# Nanobody mutations against a syntaxin N-terminal domain

The target is a Syntaxin 6/10/61 N-terminal domain-containing protein from Bilateria.

Target sequence: QSIRNPFCGVQKAVNTAQGLFQRWTELLQDPSAATREEVDWTTNELRNNLRSIEWDLEDLDETINIL

Starting nanobody, numbered sequentially along the chain: EVQLQASGGGLVQAGGSLRLSCAASGRTSSIKLMAWFRQAPGKEREFVTAILLIGGITSYTDSVKGRFTISRDNAKNTVYLEMNSLKPEDTAVYYCATETGPGGPGLGPGIDSLYWGQGTQVTVSS

Computed backbone of the complex, before any changes:
């Protein structure tokens, strides 16, 4: 039986963070077109996604070290 | 937790160059994003550039594109801002920021809850 690929969840989270990063920087570059609420929401979503990636990487690292 | 140390500011003549550093210490493996903002006297803080360290994706505000380069030093957990062809309008205090820091990453409101390093002054004379 093949070992489950632990990177699938990380890749999906990384792709999401990349999209949020692009949107975040677009909002910051045109502050007259973006509301503060939009900037703050996008900032929080980006941070949440990056924190989720951090937890996923820590779990993967612990799994590898056990082996 | 992460701590940021911004440095490298100074006085330079128009057309000149400077390299700013943002050195991260502490639990640096948790840093996934670093950004530079600047604030000129009497103006609002504005976005300059950012790098998403996962994947190395960068973004620049239009007024610095082609003149500023954000980069990372894999060996030192340091992000640099290389500034070339400097203009008097680049005069500002430059701040670096990350998505996590000594209070932990809050899920609170927005950009003010990022962790901000202390600023470094850049002055470009004509």
């Amino acid at each position: 039986q093949s070992i489950r690929n632990p990177f699938c969840g990380v890749q999906k989270a990384v792709n999401t963070a990349q999209g949020l990063f692009q949107r975040w920087t677009e909002l910051l570059q045109d502050p007259s077109a973006a509301t503060r609420e939009e900037v703050d929401w996008t900032t929080n979503e980006l941070r949440n996604n990056l924190r989720s990636i951090e937890w996923d990487l820590e779990d993967l690292d612990e799994t590898i070290n056990i082996l | 937790e992460v701590q940021l140390q911004a440095s490298g500011g100074g006085l330079v003549q128009a057309g000149g160059s400077l390299r700013l550093s943002c050195a991260a210490s502490g639990r640096t493996s948790s840093i996934k994003l670093m950004a530079w903002f600047r604030q000129a006297p009497g103006k609002e803080r504005e976005f300059v550039t950012a790098i998403l360290l996962i994947g190395g994706i960068t973004s620049y505000t239009d007024s610095v594109k082609g003149r500023f380069t954000i980069s990372r030093d894999n060996a030192k957990n340091t992000v640099y801002l290389e500034m070339n062809s400097l203009k008097p309008e680049d005069t500002a205090v430059y701040y670096c920021a990350t998505e996590t820091g000594p209070g932990g990453p809050g899920l609170g409101p927005g950009i003010d809850s990022l962790y901000w390093g202390q600023g470094t002054q850049v002055t470009v004379s004509s």

All structures and outcomes here come from computed predictions, and no affinity was measured.

## L52K/I57L/E99R

This variant was predicted to be severely damaging, so the starting design remained the current lead. In CDR2, L52 and I57 had covered target Q18 and F21, while L52 and the CDR3 residue E99 met target L50. No reliable pose emerged, but two positive charges beside this largely hydrophobic surface were a plausible liability.

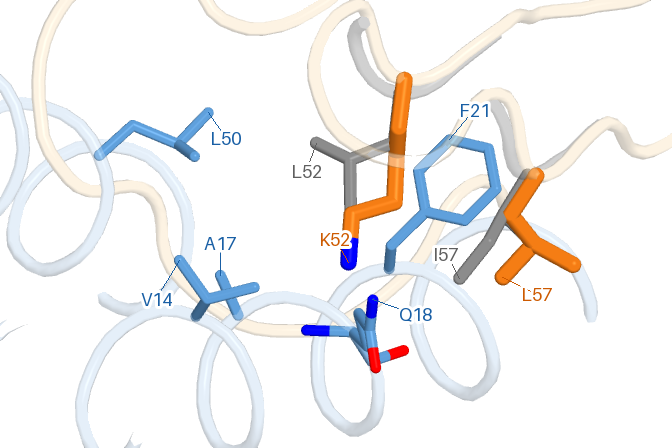
L52K and I57L overlaid on the earlier pose near target Q18, F21 and L50, with old side chains gray, new ones orange and target residues blue. In every panel, a dashed line is a polar contact in that particular model; some don't hold up in repeat predictions, and the text doesn't count them.

## G55S/S59Y

The modelled interface deteriorated sharply with G55S/S59Y, leaving no dependable pose. G55 had made no lasting contact, whereas S59 had rested against target F21 and hydrogen-bonded to T25 and Q29. Tyrosine may have been too long for that polar niche.

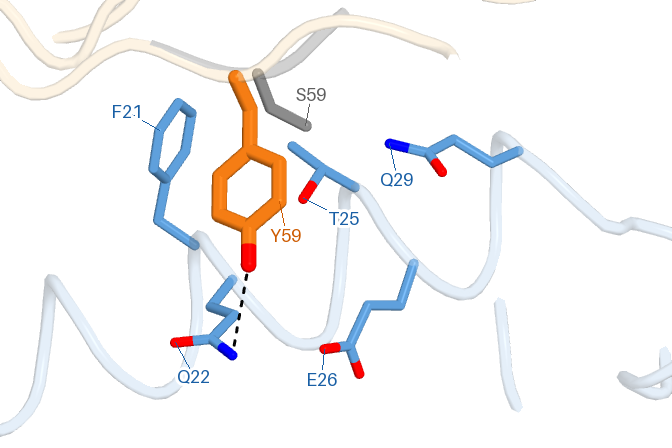
S59Y beside target F21, T25 and Q29.

## P109I/G110T

This CDR3 pair was predicted to be strongly deleterious. The original residues had only grazed target D40 and N44. Afterwards I109 reached target W24, but T110 found no partner, and the binder shifted, pulling K32 and L33 off target L50. Proline and glycine may have mattered chiefly for loop shape.

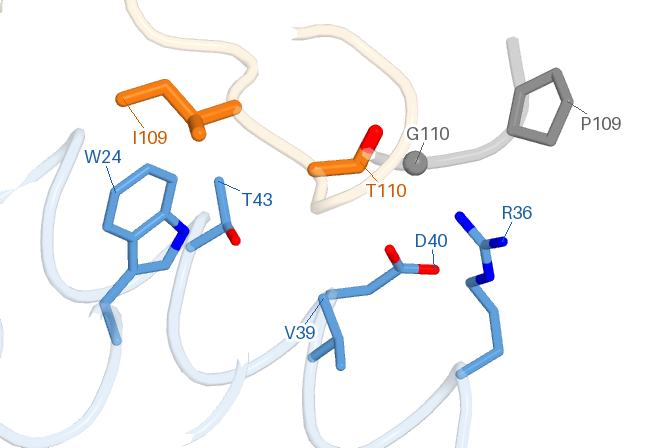
P109I and G110T near target W24 and D40, with the old binder overlaid on the new pose.

## E99L/L107P

The modelled interface improved with E99L/L107P, which became the current lead. Within CDR3, position 99 traded contact with target L50 for contact with L46, plausibly replacing an ill-placed charge with hydrophobic packing. Position 107 made no consistent contact as either residue, though proline may have stiffened the loop. Binder P105 left target R51.

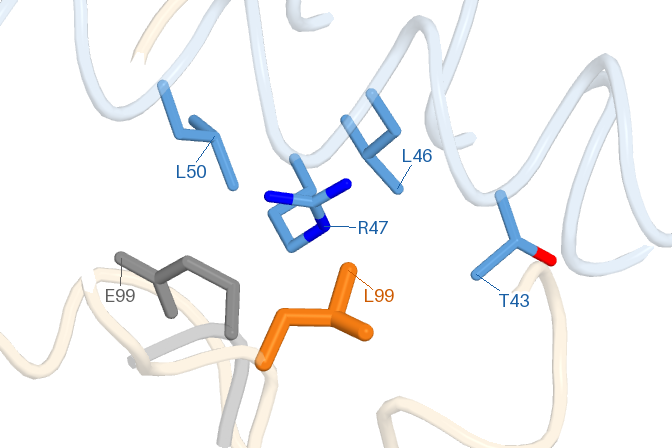
E99L among target T43, L46, R47 and L50.

## A50W/I57H/G110R

These mutations were predicted to be highly damaging, and the binder could not be placed reliably. A50 and I57 had flanked target F21, and the G110 backbone had hydrogen-bonded to target N44. Crowding at either small residue was a possible cause.

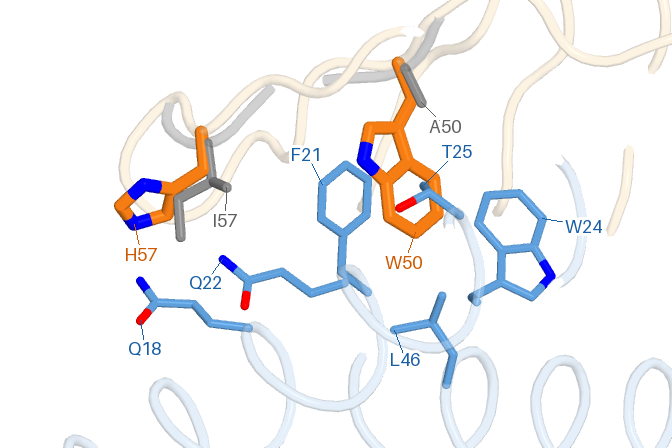
A50W and I57H overlaid on the earlier pose around target Q18, F21 and W24.

## S59L/G104S

A large deterioration of the modelled interface followed S59L/G104S. L59 lay against target F21, Q22 and T25 but could not make serine's hydrogen bonds to T25 and Q29. S104, previously a peripheral glycine, gained a backbone bond to target R47. Together with S59Y, this suggested a need for a small polar residue at 59.

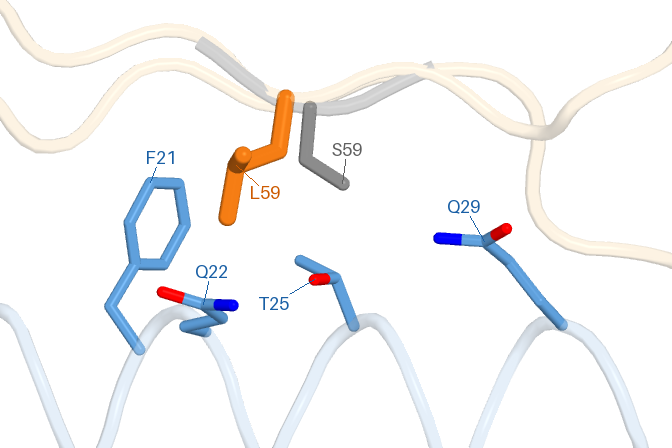
S59L facing target F21, Q22, T25 and Q29.

## L52F/G106D

This variant was predicted to be neutral and was not adopted. F52 kept leucine's contacts with target Q18, F21 and L50 and added A17, while D106 lost glycine's faint contact with target R47. Binder Y60 also lost its backbone bond to target Q29, so gains and losses may have cancelled.

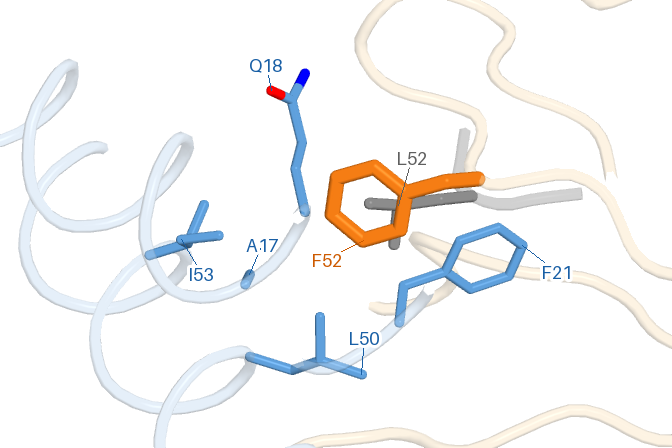
L52F against target A17, Q18, F21 and L50.

## L99E/D112E/L114I

The modelled interface deteriorated with these CDR3 mutations. E112 preserved the salt bridge to target R36, and I114 still met target W24 while adding T43. The restored E99 left target L46 for R47, consistent with leucine suiting that position better, although the effect was not isolated.

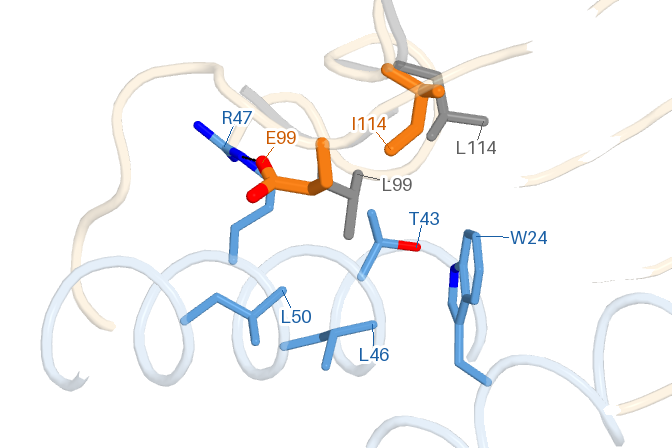
L99E and L114I near target W24, T43, L46 and R47.

## I57V/G101L/P107S

This combination was predicted to be tolerated, without displacing the current lead. V57 retained target Q18 and F21, and position 107 stayed out of contact. L101 packed against target L50 and R51, where glycine had only brushed R51. A smaller residue at 57 or a looser loop may have offset that gain.

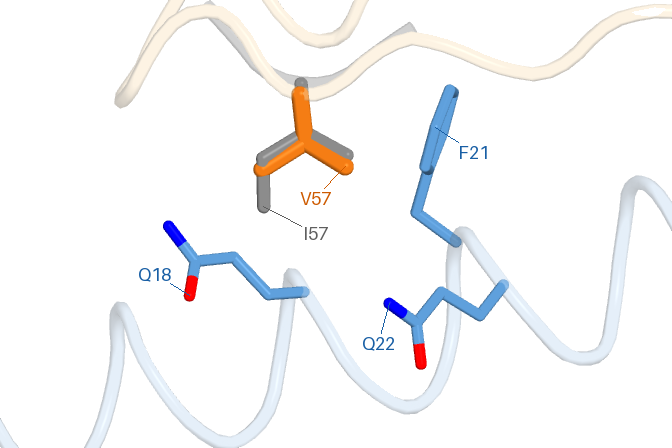
I57V beside target Q18, F21 and Q22.

## A50R/P102I

Severe damage was predicted for A50R/P102I, which gave no credible pose. P102 had scarcely reached target R51, whereas A50 had sat directly against target F21. A long, charged arginine there seemed the likelier obstacle.

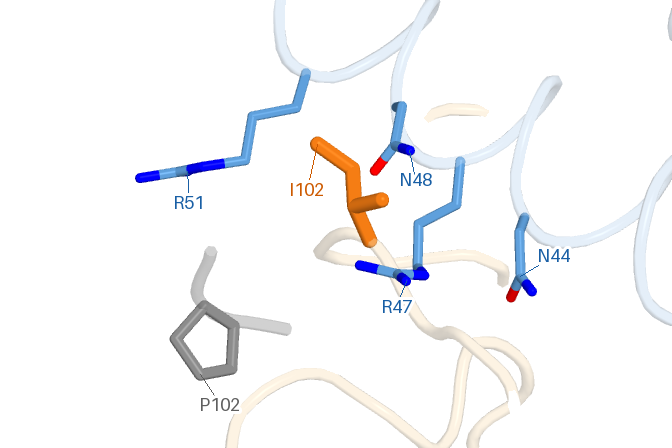
P102I overlaid on the earlier pose near target R47 and R51.

## K32V/I54L/G101L

This variant was predicted to be beneficial and became the current lead, retaining E99L/L107P. In CDR1, V32 kept target L50 but gave up E54. In CDR2, L54 added target L50 to its contact with V14. L101 covered target L50 and R51, and the backbones of T100 and L101 bonded to target R47.

Three aliphatic side chains now converged on target L50, plausibly burying it better, even though binder L52 withdrew from it and L99 moved from target L46 towards T43. G101L had appeared in a neutral variant too, so credit belonged to the combination.

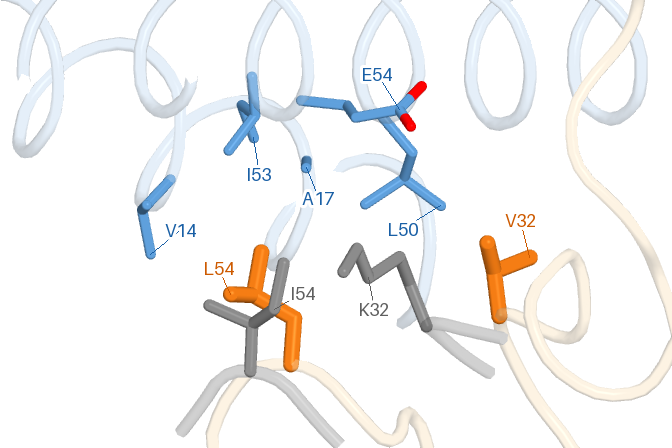
K32V and I54L near target V14, L50 and E54.

## G110K/L114S

The prediction for G110K/L114S was deleterious. K110 lost the backbone bond to target N44, and S114 was apparently too small and polar to replace leucine against target W24. Binder P102 also slipped off target R47 and R51.

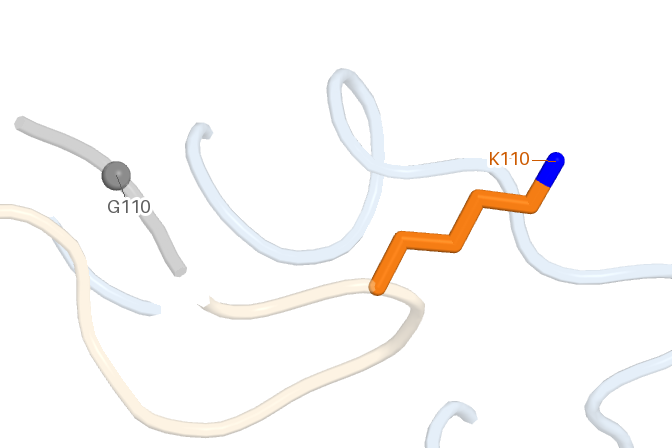
G110K with the old binder overlaid on the new pose and no target residue near enough to draw.

## I57V/L101P/P102F

With these mutations the modelled interface deteriorated. V57 kept its partners, while P101 and F102 both extended to target E54, and F102 also reached W55. Both positions lost target R47, however, including the backbone bond from 101. The added packing apparently did not compensate.

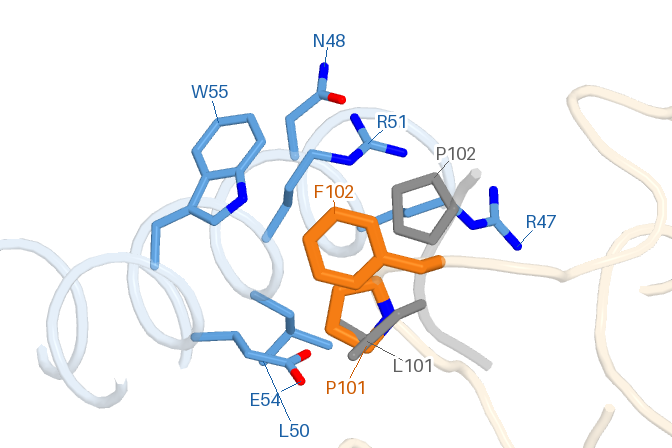
L101P and P102F along target R47, L50, R51, E54 and W55.

## A50Q/G110L

This pair was predicted to be strongly deleterious, and no trustworthy pose was obtained. It enlarged both the alanine facing target F21 and the glycine bonded to target N44, so either could have been responsible.

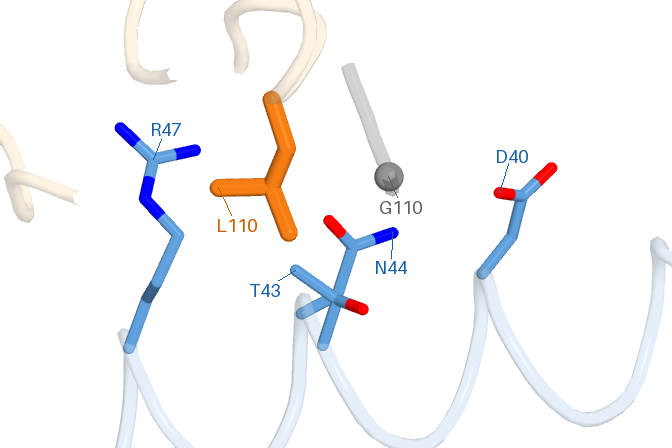
G110L overlaid on the earlier pose near target D40, T43 and N44.

## A50Q/L52F

The modelled interface again deteriorated drastically, with no reliable pose. Both original residues had contacted target F21. Because L52F had been tolerated in an earlier background, suspicion fell on glutamine at 50, where the target's ring probably left little room.

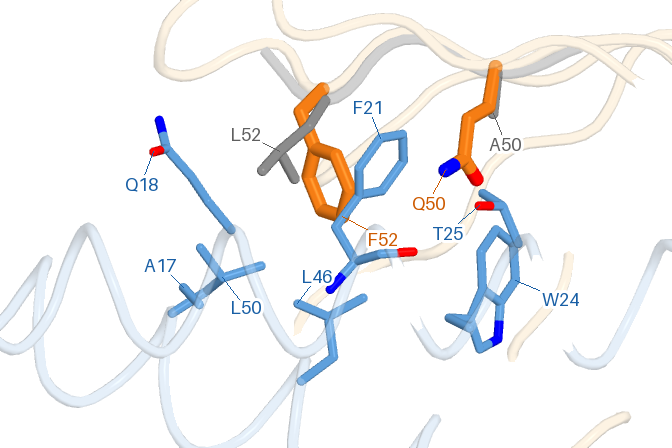
A50Q and L52F overlaid on the earlier pose around target F21.

## L99N/G110F/S113A

These mutations were predicted to be very damaging. N99 lost leucine's packing against target T43 and R47, and A113 also released R47. F110 reached target W24 and L46 but forfeited the bond to N44. Binder L101 and P102 lost their backbone bonds too, suggesting a wider disturbance of CDR3.

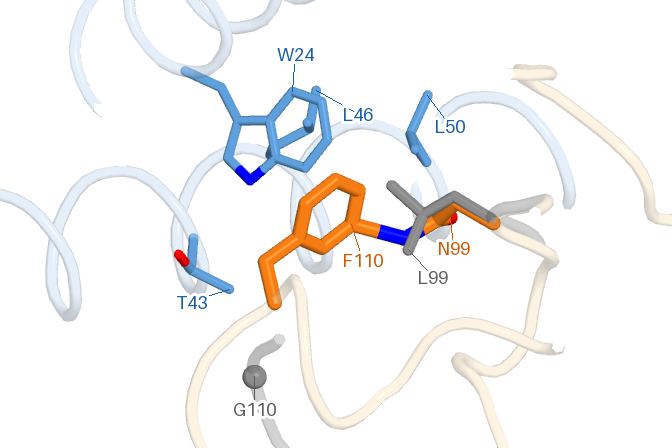
L99N and G110F near target W24, T43, L46 and L50, with the old binder overlaid on the new pose.

## L52M/T100A

A deleterious effect was predicted for L52M/T100A. M52 added target A17 and L50 to Q18 and F21, but binder L54 left target L50. Both A100 and L101 lost their backbone bonds to target R47, so threonine may have helped hold the loop in position.

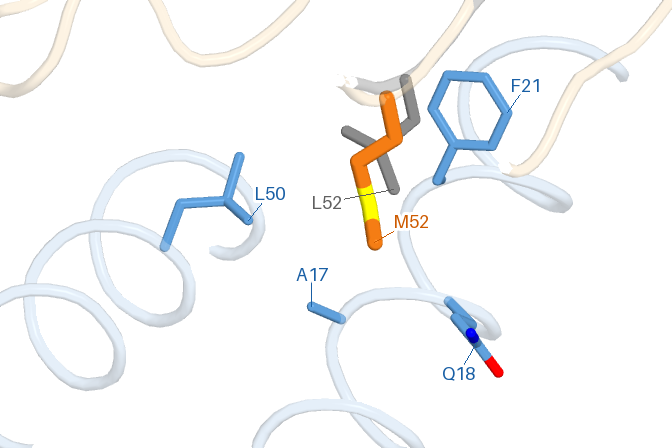
L52M against target A17, Q18, F21 and L50.

## P102L/G110H

The modelled interface deteriorated with P102L/G110H. L102 only skimmed target R47 and R51, which proline had packed against. H110 exchanged the backbone bond to target N44 for a hydrogen bond to R36, and binder I111 lost target W24. The original residues probably shaped the loop more suitably.

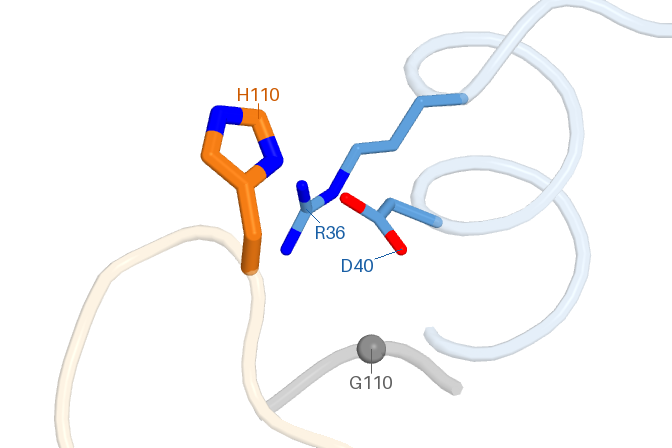
G110H near target R36 and D40, with the old binder overlaid on the new pose.

## L52M/I111V

This variant was predicted to be damaging. M52 added target A17, and binder L54 again moved from target L50 to I53. The shorter V111 kept target R36, V39 and the backbone bond to D40 but no longer reached W24. Either loss of hydrophobic cover could have contributed.

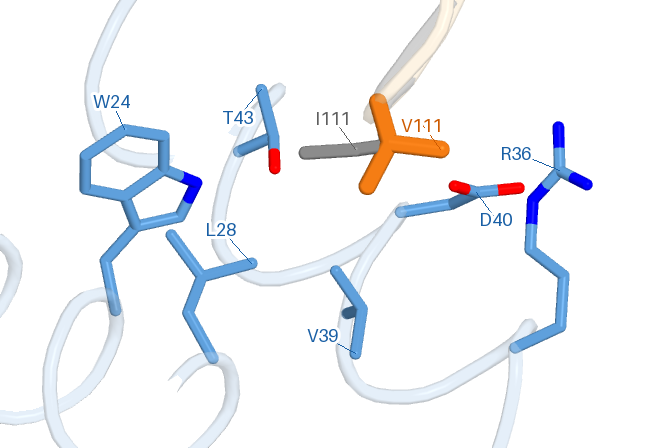
I111V among target W24, R36, V39 and D40.

## The resulting design and what the target favors

The best design carried K32V/I54L/E99L/G101L/L107P. Its interface was confidently modelled and predicted to be greatly improved over the start.

Final sequence: EVQLQASGGGLVQAGGSLRLSCAASGRTSSIVLMAWFRQAPGKEREFVTAILLLGGITSYTDSVKGRFTISRDNAKNTVYLEMNSLKPEDTAVYYCATLTLPGGPGPGPGIDSLYWGQGTQVTVSS

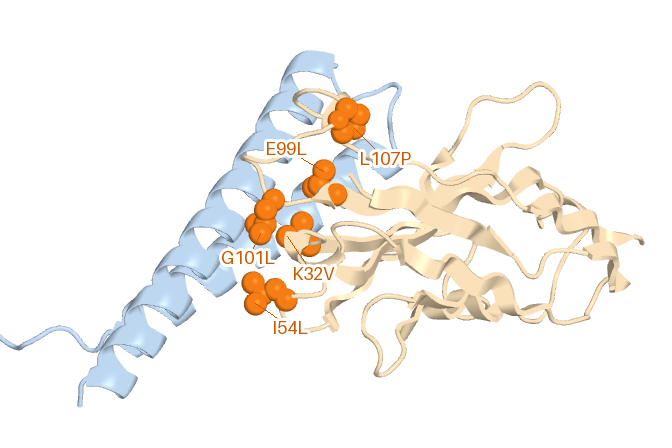
The final complex, with the target pale blue, the binder pale orange and side chains differing from the start shown as orange spheres.

The predictions favored hydrophobic cover along the target's helices. Binder V32, L54 and L101 surrounded target L50, while L33, A50, L52 and I57 enclosed target F21. Binder L33, I111 and L114 covered target W24, and framework residues F37 and F47 met target L28. Leucine at 99, against target T43 and R47, fared better than the charged or polar alternatives.

The favored polar contacts were S59 with target T25 and Q29, an acidic residue at 112 with target R36, and backbone bonds from binder 100–102 to target R47 and R51, from G110 to N44 and from I111 to D40.

Although no mutation was tested alone, the predictions favored keeping A50, S59 and G110 small, since every variant enlarging them fared worse. They also argued against lysine or methionine at 52, replacing P102 and shortening I111 or L114. Extra contacts brought no predicted advantage when CDR3 lost its backbone bonds in exchange.